Engineer: An arginine stands out on a loop of our target, an isochorismatase from Pseudomonadota, at the site where a 65-residue minibinder sits.

The target sequence is: MLLDAQRSVLIVIDLQEKLVPAIDKGDDVVANAGKLLEGAGRLGVPVIVSEQYPKGLGLTVDDIASKLPNESKTIAKLTFSAARSEDFRRDLSALRGRGRDQMVICGTETHVCVLQTVADLLAEDLPVYLVTDASGSRAEPNRRAGVERMAGLGAQCVTSEMVLFEWLEAAGSDDFKELSKLIK

The starting binder is: GEKERLMREYAAALLYAQLIAAAYIKRKLEKSDGSEESMEQIRKDAEEFQEIMRDIAEEIERLAQ

Structure prediction before any mutation:
């Protein structure tokens, strides 16, 4: 099923001040997640952000935080899977009740918090779209293995450009003009 | 119960913080130009990670009481 901006939720996992510098190609991961957030803001896609132990690992990095739509929800967790957080479950349940049933996931680390969150959501029979160029790990072999495992579990692996094009298919011509600037 | 669950979560957070600190410092050293300013920032970053790990260990100690 192609992504629909009216059914999507963008989930941004742990793009935090003390994590991003440890991530292989972390700047690229943040840049691509930023494009997703700009598209989400323009098209009204709700956003949930998770932070792993932010008292220690810091808050979501400025390049991401500055792009969050006004109604975005940020939750703190000690669990690796965000889906095990009560705050996350509450916020996601509210969005699902409003017809938001396509889970678009990005963030870090691909093989830890991202993988465990994706696995939990798939176990609930939710469609999950893993944005592979907006997901990263400390080392490429772990990122690659994490992606392959999530695909084997039934996640649909996509790139940030695929997400934006699919959302635009459902968007009007004015949105197309503005969002095409992100794809270049 | 609840106490034991929290202690396990903090123990996992401590382990994870150690892994992140190692990768963080390694990448900073690889990107460093060797300047006094760059090395001073790396020392400060390492000290911050030590404080993070100490804070987690203190939570575990508090829960163990």
């Amino acid at each position: 099923m192609l992504l629909d901006a009216q059914r999507s939720v963008l989930i941004v996992i742990d793009l935090q001040e003390k994590l991003v510098p440890a991530i292989d190609k972390g700047d690229d991961v943040v840049a691509n997640a930023g494009k997703l957030l700009e598209g989400a803001g323009r098209l009204g896609v709700p956003v949930i952000v998770s932070e792993q132990y932010p008292k220690g690992l810091g808050l979501t990095v400025d390049d991401i935080a500055s792009k969050l739509p006004n109604e975005s929800k940020t939750i703190a967790k000690l669990t690796f899977s965000a889906a095990r957080s009560e705050d996350f479950r509450r916020d996601l349940s509210a969005l699902r009740g409003r017809g938001r049933d396509q889970m678009v996931i990005c963030g870090t680390e691909t093989h830890v918090c991202v993988l465990q969150t994706v696995a939990d959501l798939l176990a609930e029979d939710l469609p999950v779209y893993l944005v592979t160029d907006a997901s990263g790990s400390r080392a490429e072999p772990n990122r690659r293995a994490g992606v392959e495992r999530m695909a084997g579990l039934g996640a649909q692996c996509v790139t940030s450009e695929m997400v934006l094009f699919e959302w635009l298919e459902a968007a009007g011509s004015d949105d197309f003009k503005e969002l095409s600037k992100l794809i270049k | 119960g609840e106490k034991e669950r929290l202690m396990r979560e903090y123990a996992a957070a401590l382990l994870y913080a150690q892994l992140i600190a190692a990768a963080y410092i390694k990448r900073k050293l690889e990107k460093s130009d060797g300047s006094e300013e760059s090395m001073e920032q790396i020392r400060k970053d390492a000290e911050e990670f030590q404080e993070i790990m100490r804070d987690i260990a203190e939570e575990i100690e508090r829960l163990a009481q």

How do they meet?

Analyst: The binder's first helix runs from target Leu78 and Phe80 to that arginine, Arg138, while its second meets target Lys18, Tyr53 and Gly56. Every structure and binding outcome here is a computed prediction, not a measurement. Each mutant is built on the best design so far, the parent sequence.

Engineer: Take lysine in place of Tyr24 and tyrosine in place of Arg27, on the first helix. Tyr24 rests on target Lys18 and Pro21, while Arg27 pairs with target Asp24 and hydrogen-bonds to the backbone of Ala22 and Arg138. Is binding predicted to be stronger?

Analyst: No, it appears far weaker. The mutant has no reliable placement on the target. Losing the ring and the arginine's bonds together may remove an anchor.

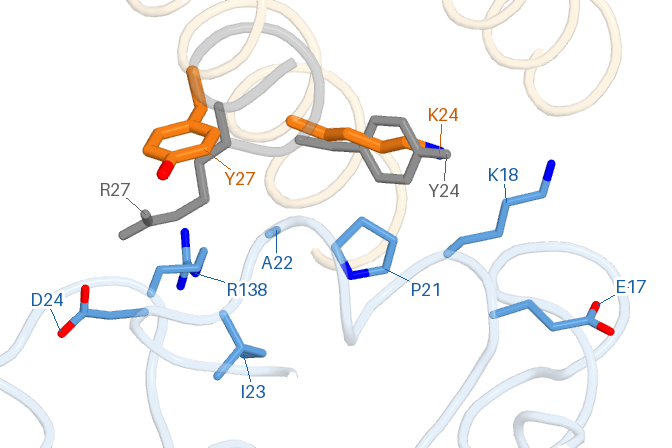
Lysine in place of Tyr24 and tyrosine in place of Arg27, with old side chains gray, new ones orange, and target residues including Lys18, Asp24 and Arg138 blue. These views use one predicted model apiece and draw its polar contacts as dashes; the text follows the consensus of the predictions, so the two can differ.

Engineer: Binder Tyr16 touches target Leu19 and Phe80 and hydrogen-bonds to Glu109, and binder Glu48 pairs with target Lys18. Is tryptophan in place of Tyr16, with aspartate in place of Glu48, an improvement?

Analyst: No, it's predicted to be on par. Those interactions persist, and tryptophan also reaches target Gln52, Leu57 and Cys113. There seems to be room for a larger ring, without evident benefit.

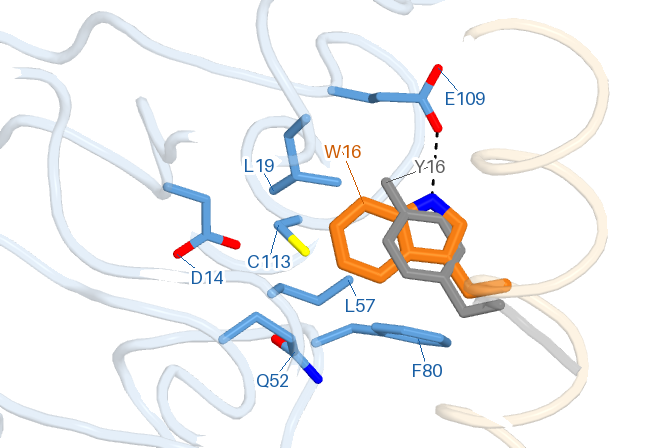
Tryptophan in place of Tyr16, among target Leu19, Gln52, Phe80 and Glu109.

Engineer: Now pair tryptophan in place of Tyr16 with valine in place of Ile20, which lies against target Leu19 and Arg138. Is that worse?

Analyst: No, the predictions are comparable. Tryptophan again bonds to target Glu109. Valine keeps only target Leu19, but the binder's own Leu19 meets target Arg138, perhaps compensating.

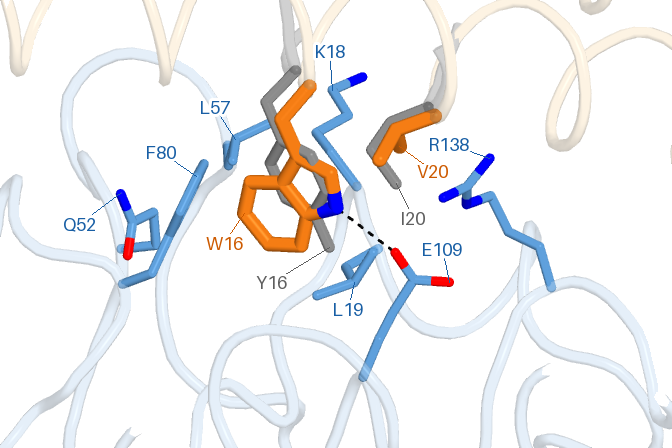
Tryptophan in place of Tyr16 and valine in place of Ile20, near target Leu19, Phe80 and Arg138.

Engineer: Do arginine in place of Lys3 and phenylalanine in place of Met53 strengthen predicted binding? The originals, one on each helix, make no lasting target contact.

Analyst: No, it appears comparable. Neither new side chain engages the target either, which probably explains it.

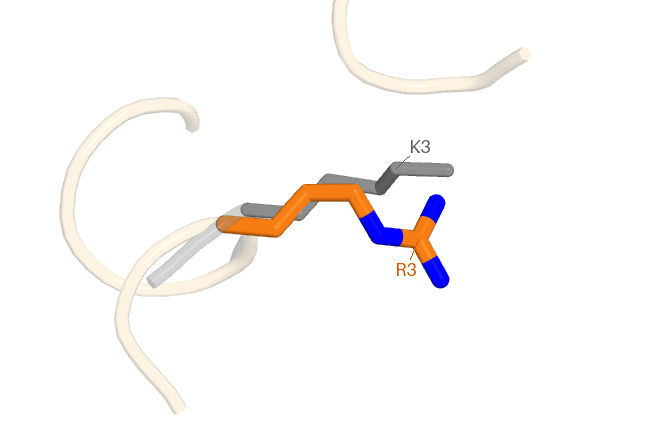
Arginine in place of Lys3, with no target residue near enough to draw.

Engineer: Binder Ala12 sits against target Phe80, and binder Ala23 against target Arg138. Is glutamate in place of Ala12, with glycine in place of Ala23, an improvement?

Analyst: No, it's a predicted step backward. Glutamate still touches Phe80, but glycine only grazes target Ala22 and Arg138, and binder Ile20 loses Arg138. Glycine may loosen the helix, or a charge may suit the phenyl ring poorly.

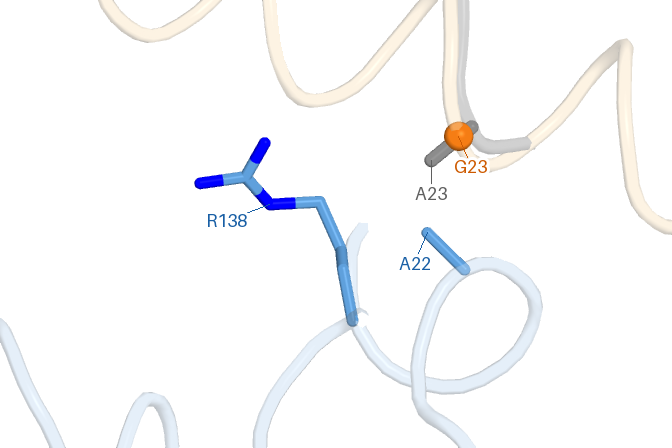
Glycine in place of Ala23, beside target Ala22 and Arg138.

Engineer: Consider methionine in place of Ala17 on the first helix and tryptophan in place of Asp45 on the second. Neither original holds a target contact. Is this mutant worse?

Analyst: No, it's predicted to be better, and it becomes the parent sequence. Met17 reaches target Gly56 and Leu57, and Trp45 brushes target Lys18, though binder Tyr16 leaves target Leu19. Flexible, nonpolar methionine plausibly fills space that alanine leaves empty, but either replacement could be responsible.

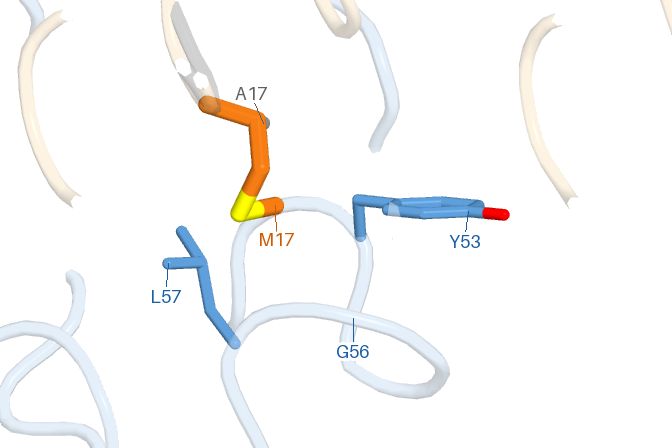
Methionine in place of Ala17, near target Tyr53, Gly56 and Leu57.

Engineer: On that parent, try tyrosine in place of Leu19, which skims target Arg138, and glutamine in place of Tyr24, the ring over target Lys18 and Pro21. Is stronger binding predicted?

Analyst: No, it appears much weaker. Tyr19 still only skims Arg138. Gln24 bonds to the target's Lys18 backbone and touches Pro21 and Ala22, but binder Arg27 loses its salt bridge to target Asp24. One hydrogen bond seems a poor trade for a ring and a charge pair.

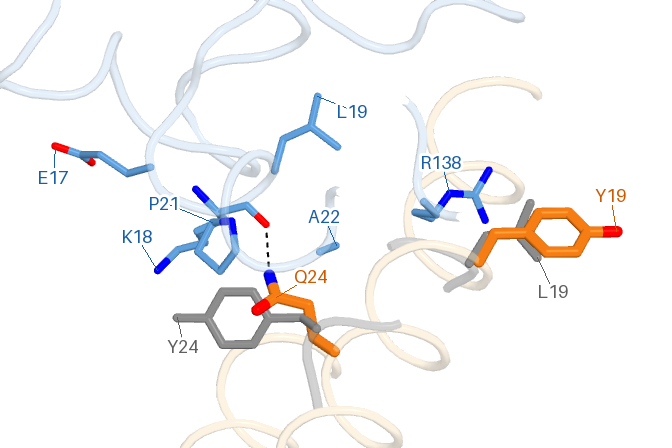
Glutamine in place of Tyr24 and tyrosine in place of Leu19, near target Lys18, Pro21 and Arg138.

Engineer: Is lysine in place of Glu9, with tryptophan in place of Arg27, an improvement? Glu9 leans on target Leu78, and Arg27 holds target Asp24 and the nearby backbone.

Analyst: No, it's a large step backward in the prediction. Lys9 hardly reaches target Thr79, and Trp27 meets only target Pro21. The binder shifts, and its Glu48 and Phe49 leave target Lys18. Losing arginine's polar network is a likely cause, although the charge reversal may contribute.

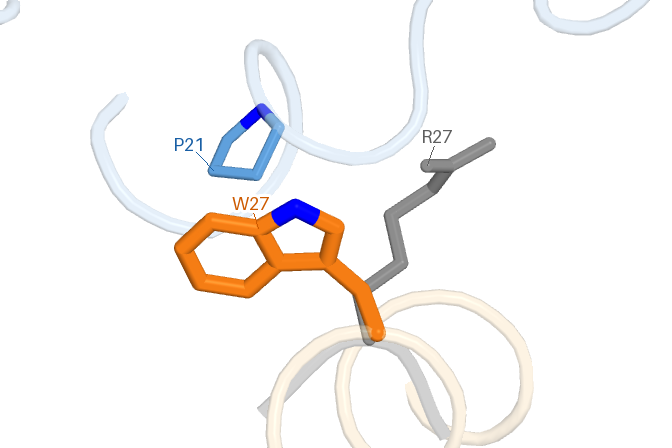
Tryptophan in place of Arg27 beside target Pro21, with the old binder laid onto the new pose.

Engineer: Binder Tyr10 contacts target Leu78, and binder Ile20 contacts target Leu19 and Arg138. Is phenylalanine in place of Tyr10, with leucine in place of Ile20, worse?

Analyst: Yes, it's predicted to be far worse. No dependable bound arrangement emerges, so there are no contacts to explain why such conservative replacements cost so much.

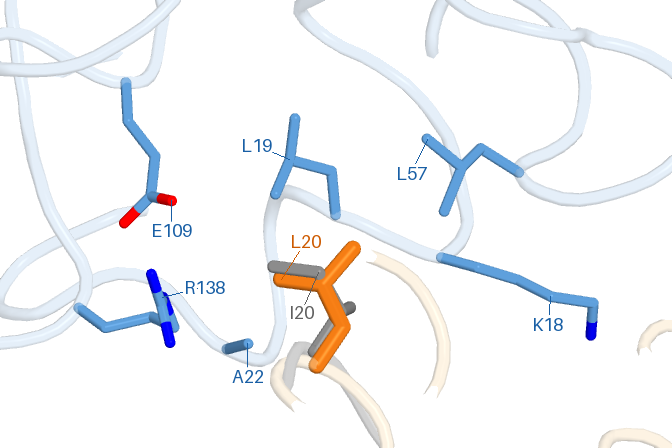
Leucine in place of Ile20, near target Leu19, Leu57 and Arg138.

Engineer: What about phenylalanine in place of Leu6, which grazes target Leu78, and arginine in place of Tyr16, which meets target Phe80 and Glu109? Is predicted binding stronger?

Analyst: No, it appears far weaker. Phe6 makes no stable contact. Arg16 pairs with target Asp14 and bonds to Gln52 and the Thr108 backbone, but gives up Glu109 and approaches the target's positive Lys77. Binder Ile20 and Tyr24 also lose contacts. Repulsion and the cost of burying a charge may outweigh the new bonds.

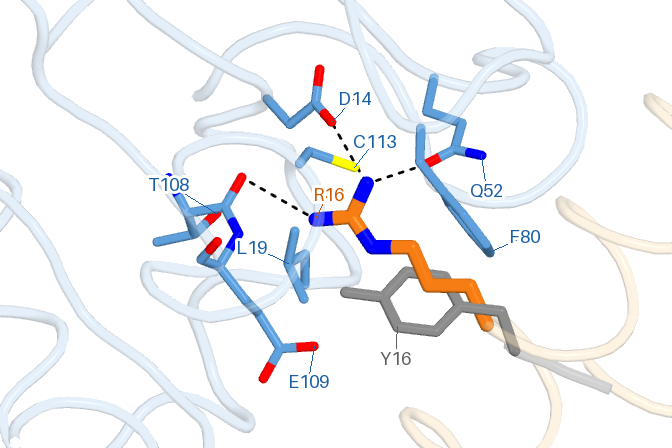
Arginine in place of Tyr16, among target Asp14, Gln52, Phe80 and Glu109.

Engineer: Do aspartate in place of Glu9 and valine in place of Ile52 improve on the parent sequence? The originals touch target Leu78 and Gly56, respectively.

Analyst: No, the mutant is modelled as on par. Both shorter side chains keep their partners, so the extra length seems dispensable.

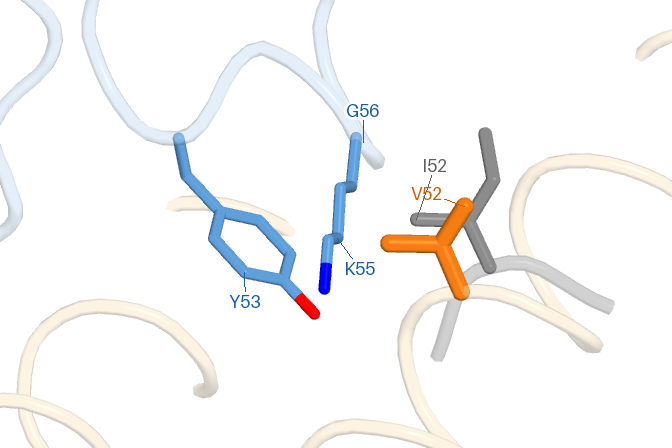
Valine in place of Ile52, near target Tyr53, Lys55 and Gly56.

Engineer: Take leucine in place of Ile20 and proline in place of Tyr24, changing the stretch that covers target Lys18, Leu19, Pro21 and Arg138. Is that worse?

Analyst: Yes, far worse by prediction, and the binder finds no convincing position. Proline lacks the backbone hydrogen a helix needs and may distort this one, while leucine could add its own penalty.

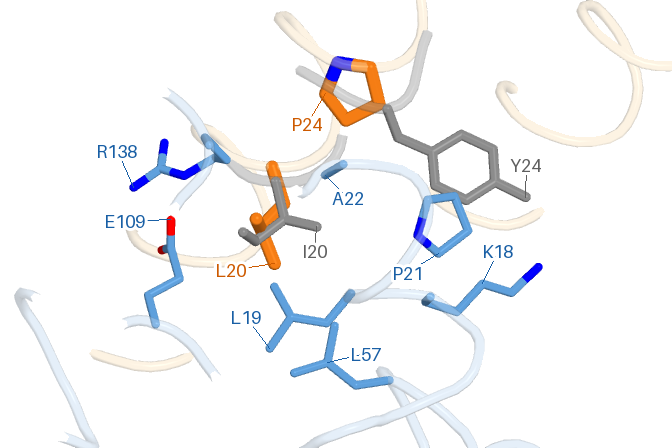
Leucine in place of Ile20 and proline in place of Tyr24, near target Lys18, Leu19 and Pro21.

Engineer: At those same contacts, is leucine in place of Ile20 with valine in place of Tyr24 predicted to bind more strongly?

Analyst: No, it appears to bind more weakly. Leu20 touches target Leu19 and Leu57, and Val24 touches target Pro21 and Ala22. Binder Trp45 gains contacts, but Met17 loses target Gly56 and Phe49 loses target Lys18. Valine seems too short to cover Lys18, though its effect isn't separable from leucine's.

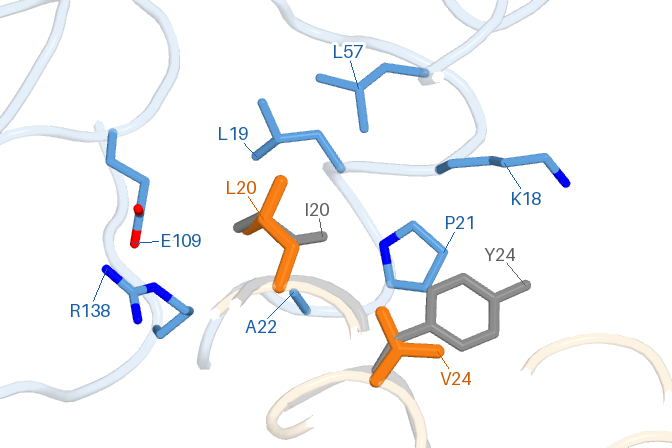
Leucine in place of Ile20 and valine in place of Tyr24, near target Leu19, Pro21 and Leu57.

Engineer: Combine aspartate in place of Glu9, at target Leu78, with leucine in place of Ile20, at target Leu19 and Arg138. Is that an improvement?

Analyst: No, it's a large predicted setback. Those contacts survive and leucine adds target Leu57, but binder Met17 loses target Gly56 and binder Tyr24 loses target Lys18. Since Asp9 is tolerated alongside Val52, suspicion falls on leucine. It branches farther from the backbone than isoleucine and may displace its neighbours.

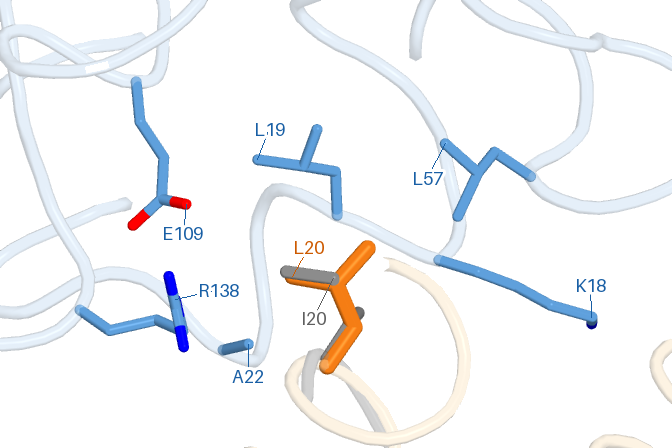
Leucine in place of Ile20, among target Lys18, Leu19, Leu57 and Arg138.

Engineer: Binder Ala13 scarcely reaches target Leu78, and binder Tyr24 lies over target Lys18 and Pro21. Is glutamate in place of Ala13, with phenylalanine in place of Tyr24, worse?

Analyst: No, it's predicted to be better, and both join Met17 and Trp45 in the parent sequence. Glu13 hydrogen-bonds to target Gln52 and lies along Tyr53 and Leu78. Phe24 keeps the ring's contacts, while binder Ile20 trades target Arg138 for Leu57. The new bond may help and the hydroxyl seems unnecessary, but neither replacement can take sole credit.

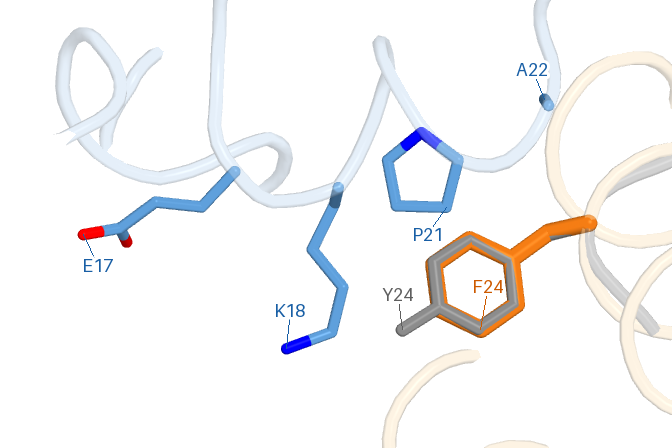
Phenylalanine in place of Tyr24, beside target Lys18, Pro21 and Ala22.

Engineer: On the second helix, Phe49 touches target Lys18 and Ile56 touches target Tyr53. Do valine in place of Phe49 and tyrosine in place of Ile56 strengthen predicted binding?

Analyst: No, it appears far weaker. Tyr56 keeps target Tyr53, but Val49 falls out of contact and binder Phe24 also loses Lys18. The aromatic cover around that lysine may matter, or tyrosine's bulk may shift the helix.

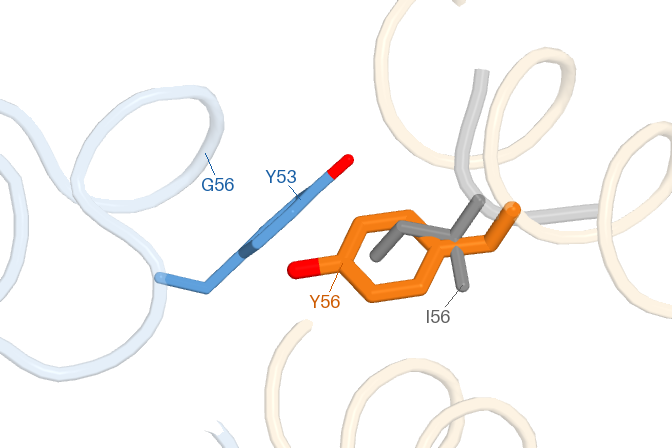
Tyrosine in place of Ile56, near target Tyr53 and Gly56.

Engineer: Is serine in place of Tyr10, with tyrosine in place of Met17, an improvement? Tyr10 rests on target Leu78, and Met17 on target Gly56 and Leu57.

Analyst: No, it's a step backward in the prediction. Tyr17 keeps both partners and bonds to the Gly56 backbone, and binder Asp55 pairs with target Lys55. However, Ser10 loses Leu78, and binder Glu13 no longer nestles against target Gln52. The polar gains apparently fail to repay the lost packing.

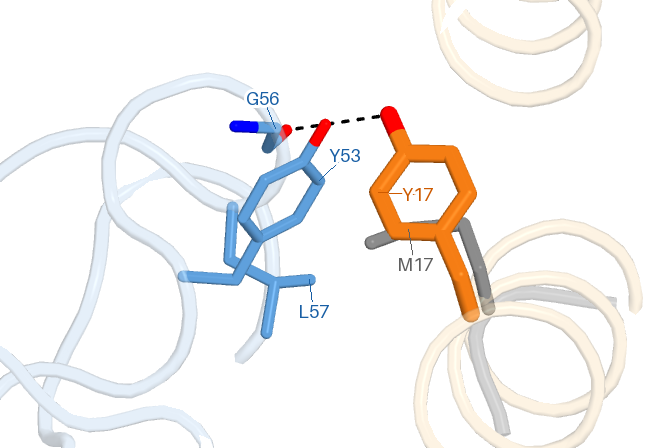
Tyrosine in place of Met17, near target Tyr53, Gly56 and Leu57.

Engineer: Try asparagine in place of Glu9, at target Leu78, and valine in place of Ile20, now at target Leu19 and Leu57. Is that worse?

Analyst: No, they're predicted to be comparable, so the parent sequence stays. Asn9 keeps target Leu78, and Val20 keeps target Leu19 alone. Valine branches as isoleucine does, which may be why it is tolerated.

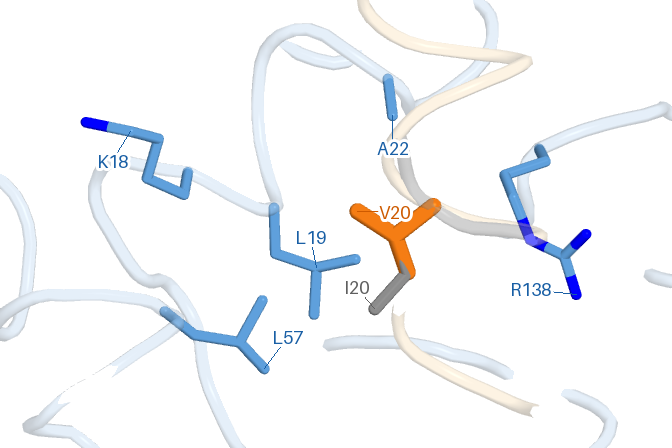
Valine in place of Ile20, near target Leu19, Leu57 and Arg138.

Engineer: Which design comes out best overall?

Analyst: The one carrying Glu13, Met17, Phe24 and Trp45. It is predicted to be far better than the start, with a confidently modelled interface.

Its sequence is: GEKERLMREYAAELLYMQLIAAAFIKRKLEKSDGSEESMEQIRKWAEEFQEIMRDIAEEIERLAQ

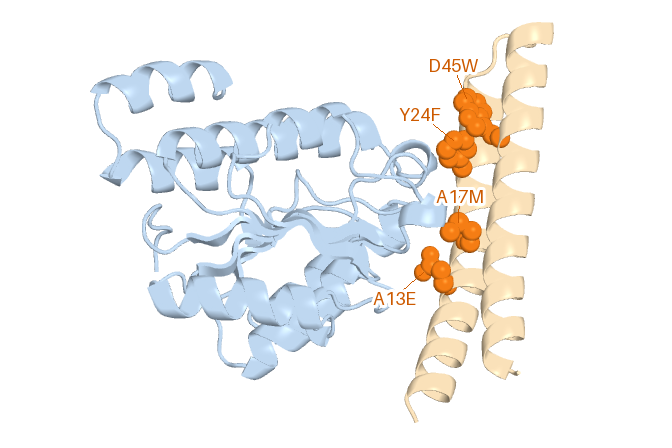
The whole final complex, with the target pale blue, the binder pale orange and side chains that differ from the start as orange spheres.

Engineer: So what does this target want from a binder?

Analyst: The predictions favor a first helix with an aromatic hydrogen-bond donor at position 16, facing target Phe80 and Glu109, and isoleucine or valine at 20, against target Leu19. They favor alanine at 23, an aromatic ring at 24 over target Lys18 and Pro21, and arginine at 27 to hold target Asp24 and the backbone of Ala22 and Arg138.

The gains come in pairs, Met17 with Trp45 and Glu13 with Phe24. Each pair lengthens a binder alanine toward the target's stretch from Gln52 to Leu57. Supporting contacts come from binder Tyr10 on target Leu78, and binder Phe49 and an acid at 48 around target Lys18.

The predictions argue against leucine at binder position 20, arginine at 16, glycine at 23, a nonaromatic residue at 24, and giving up Arg27 or Phe49, though each warning comes from paired replacements. They favor adding contacts while keeping those anchors seated.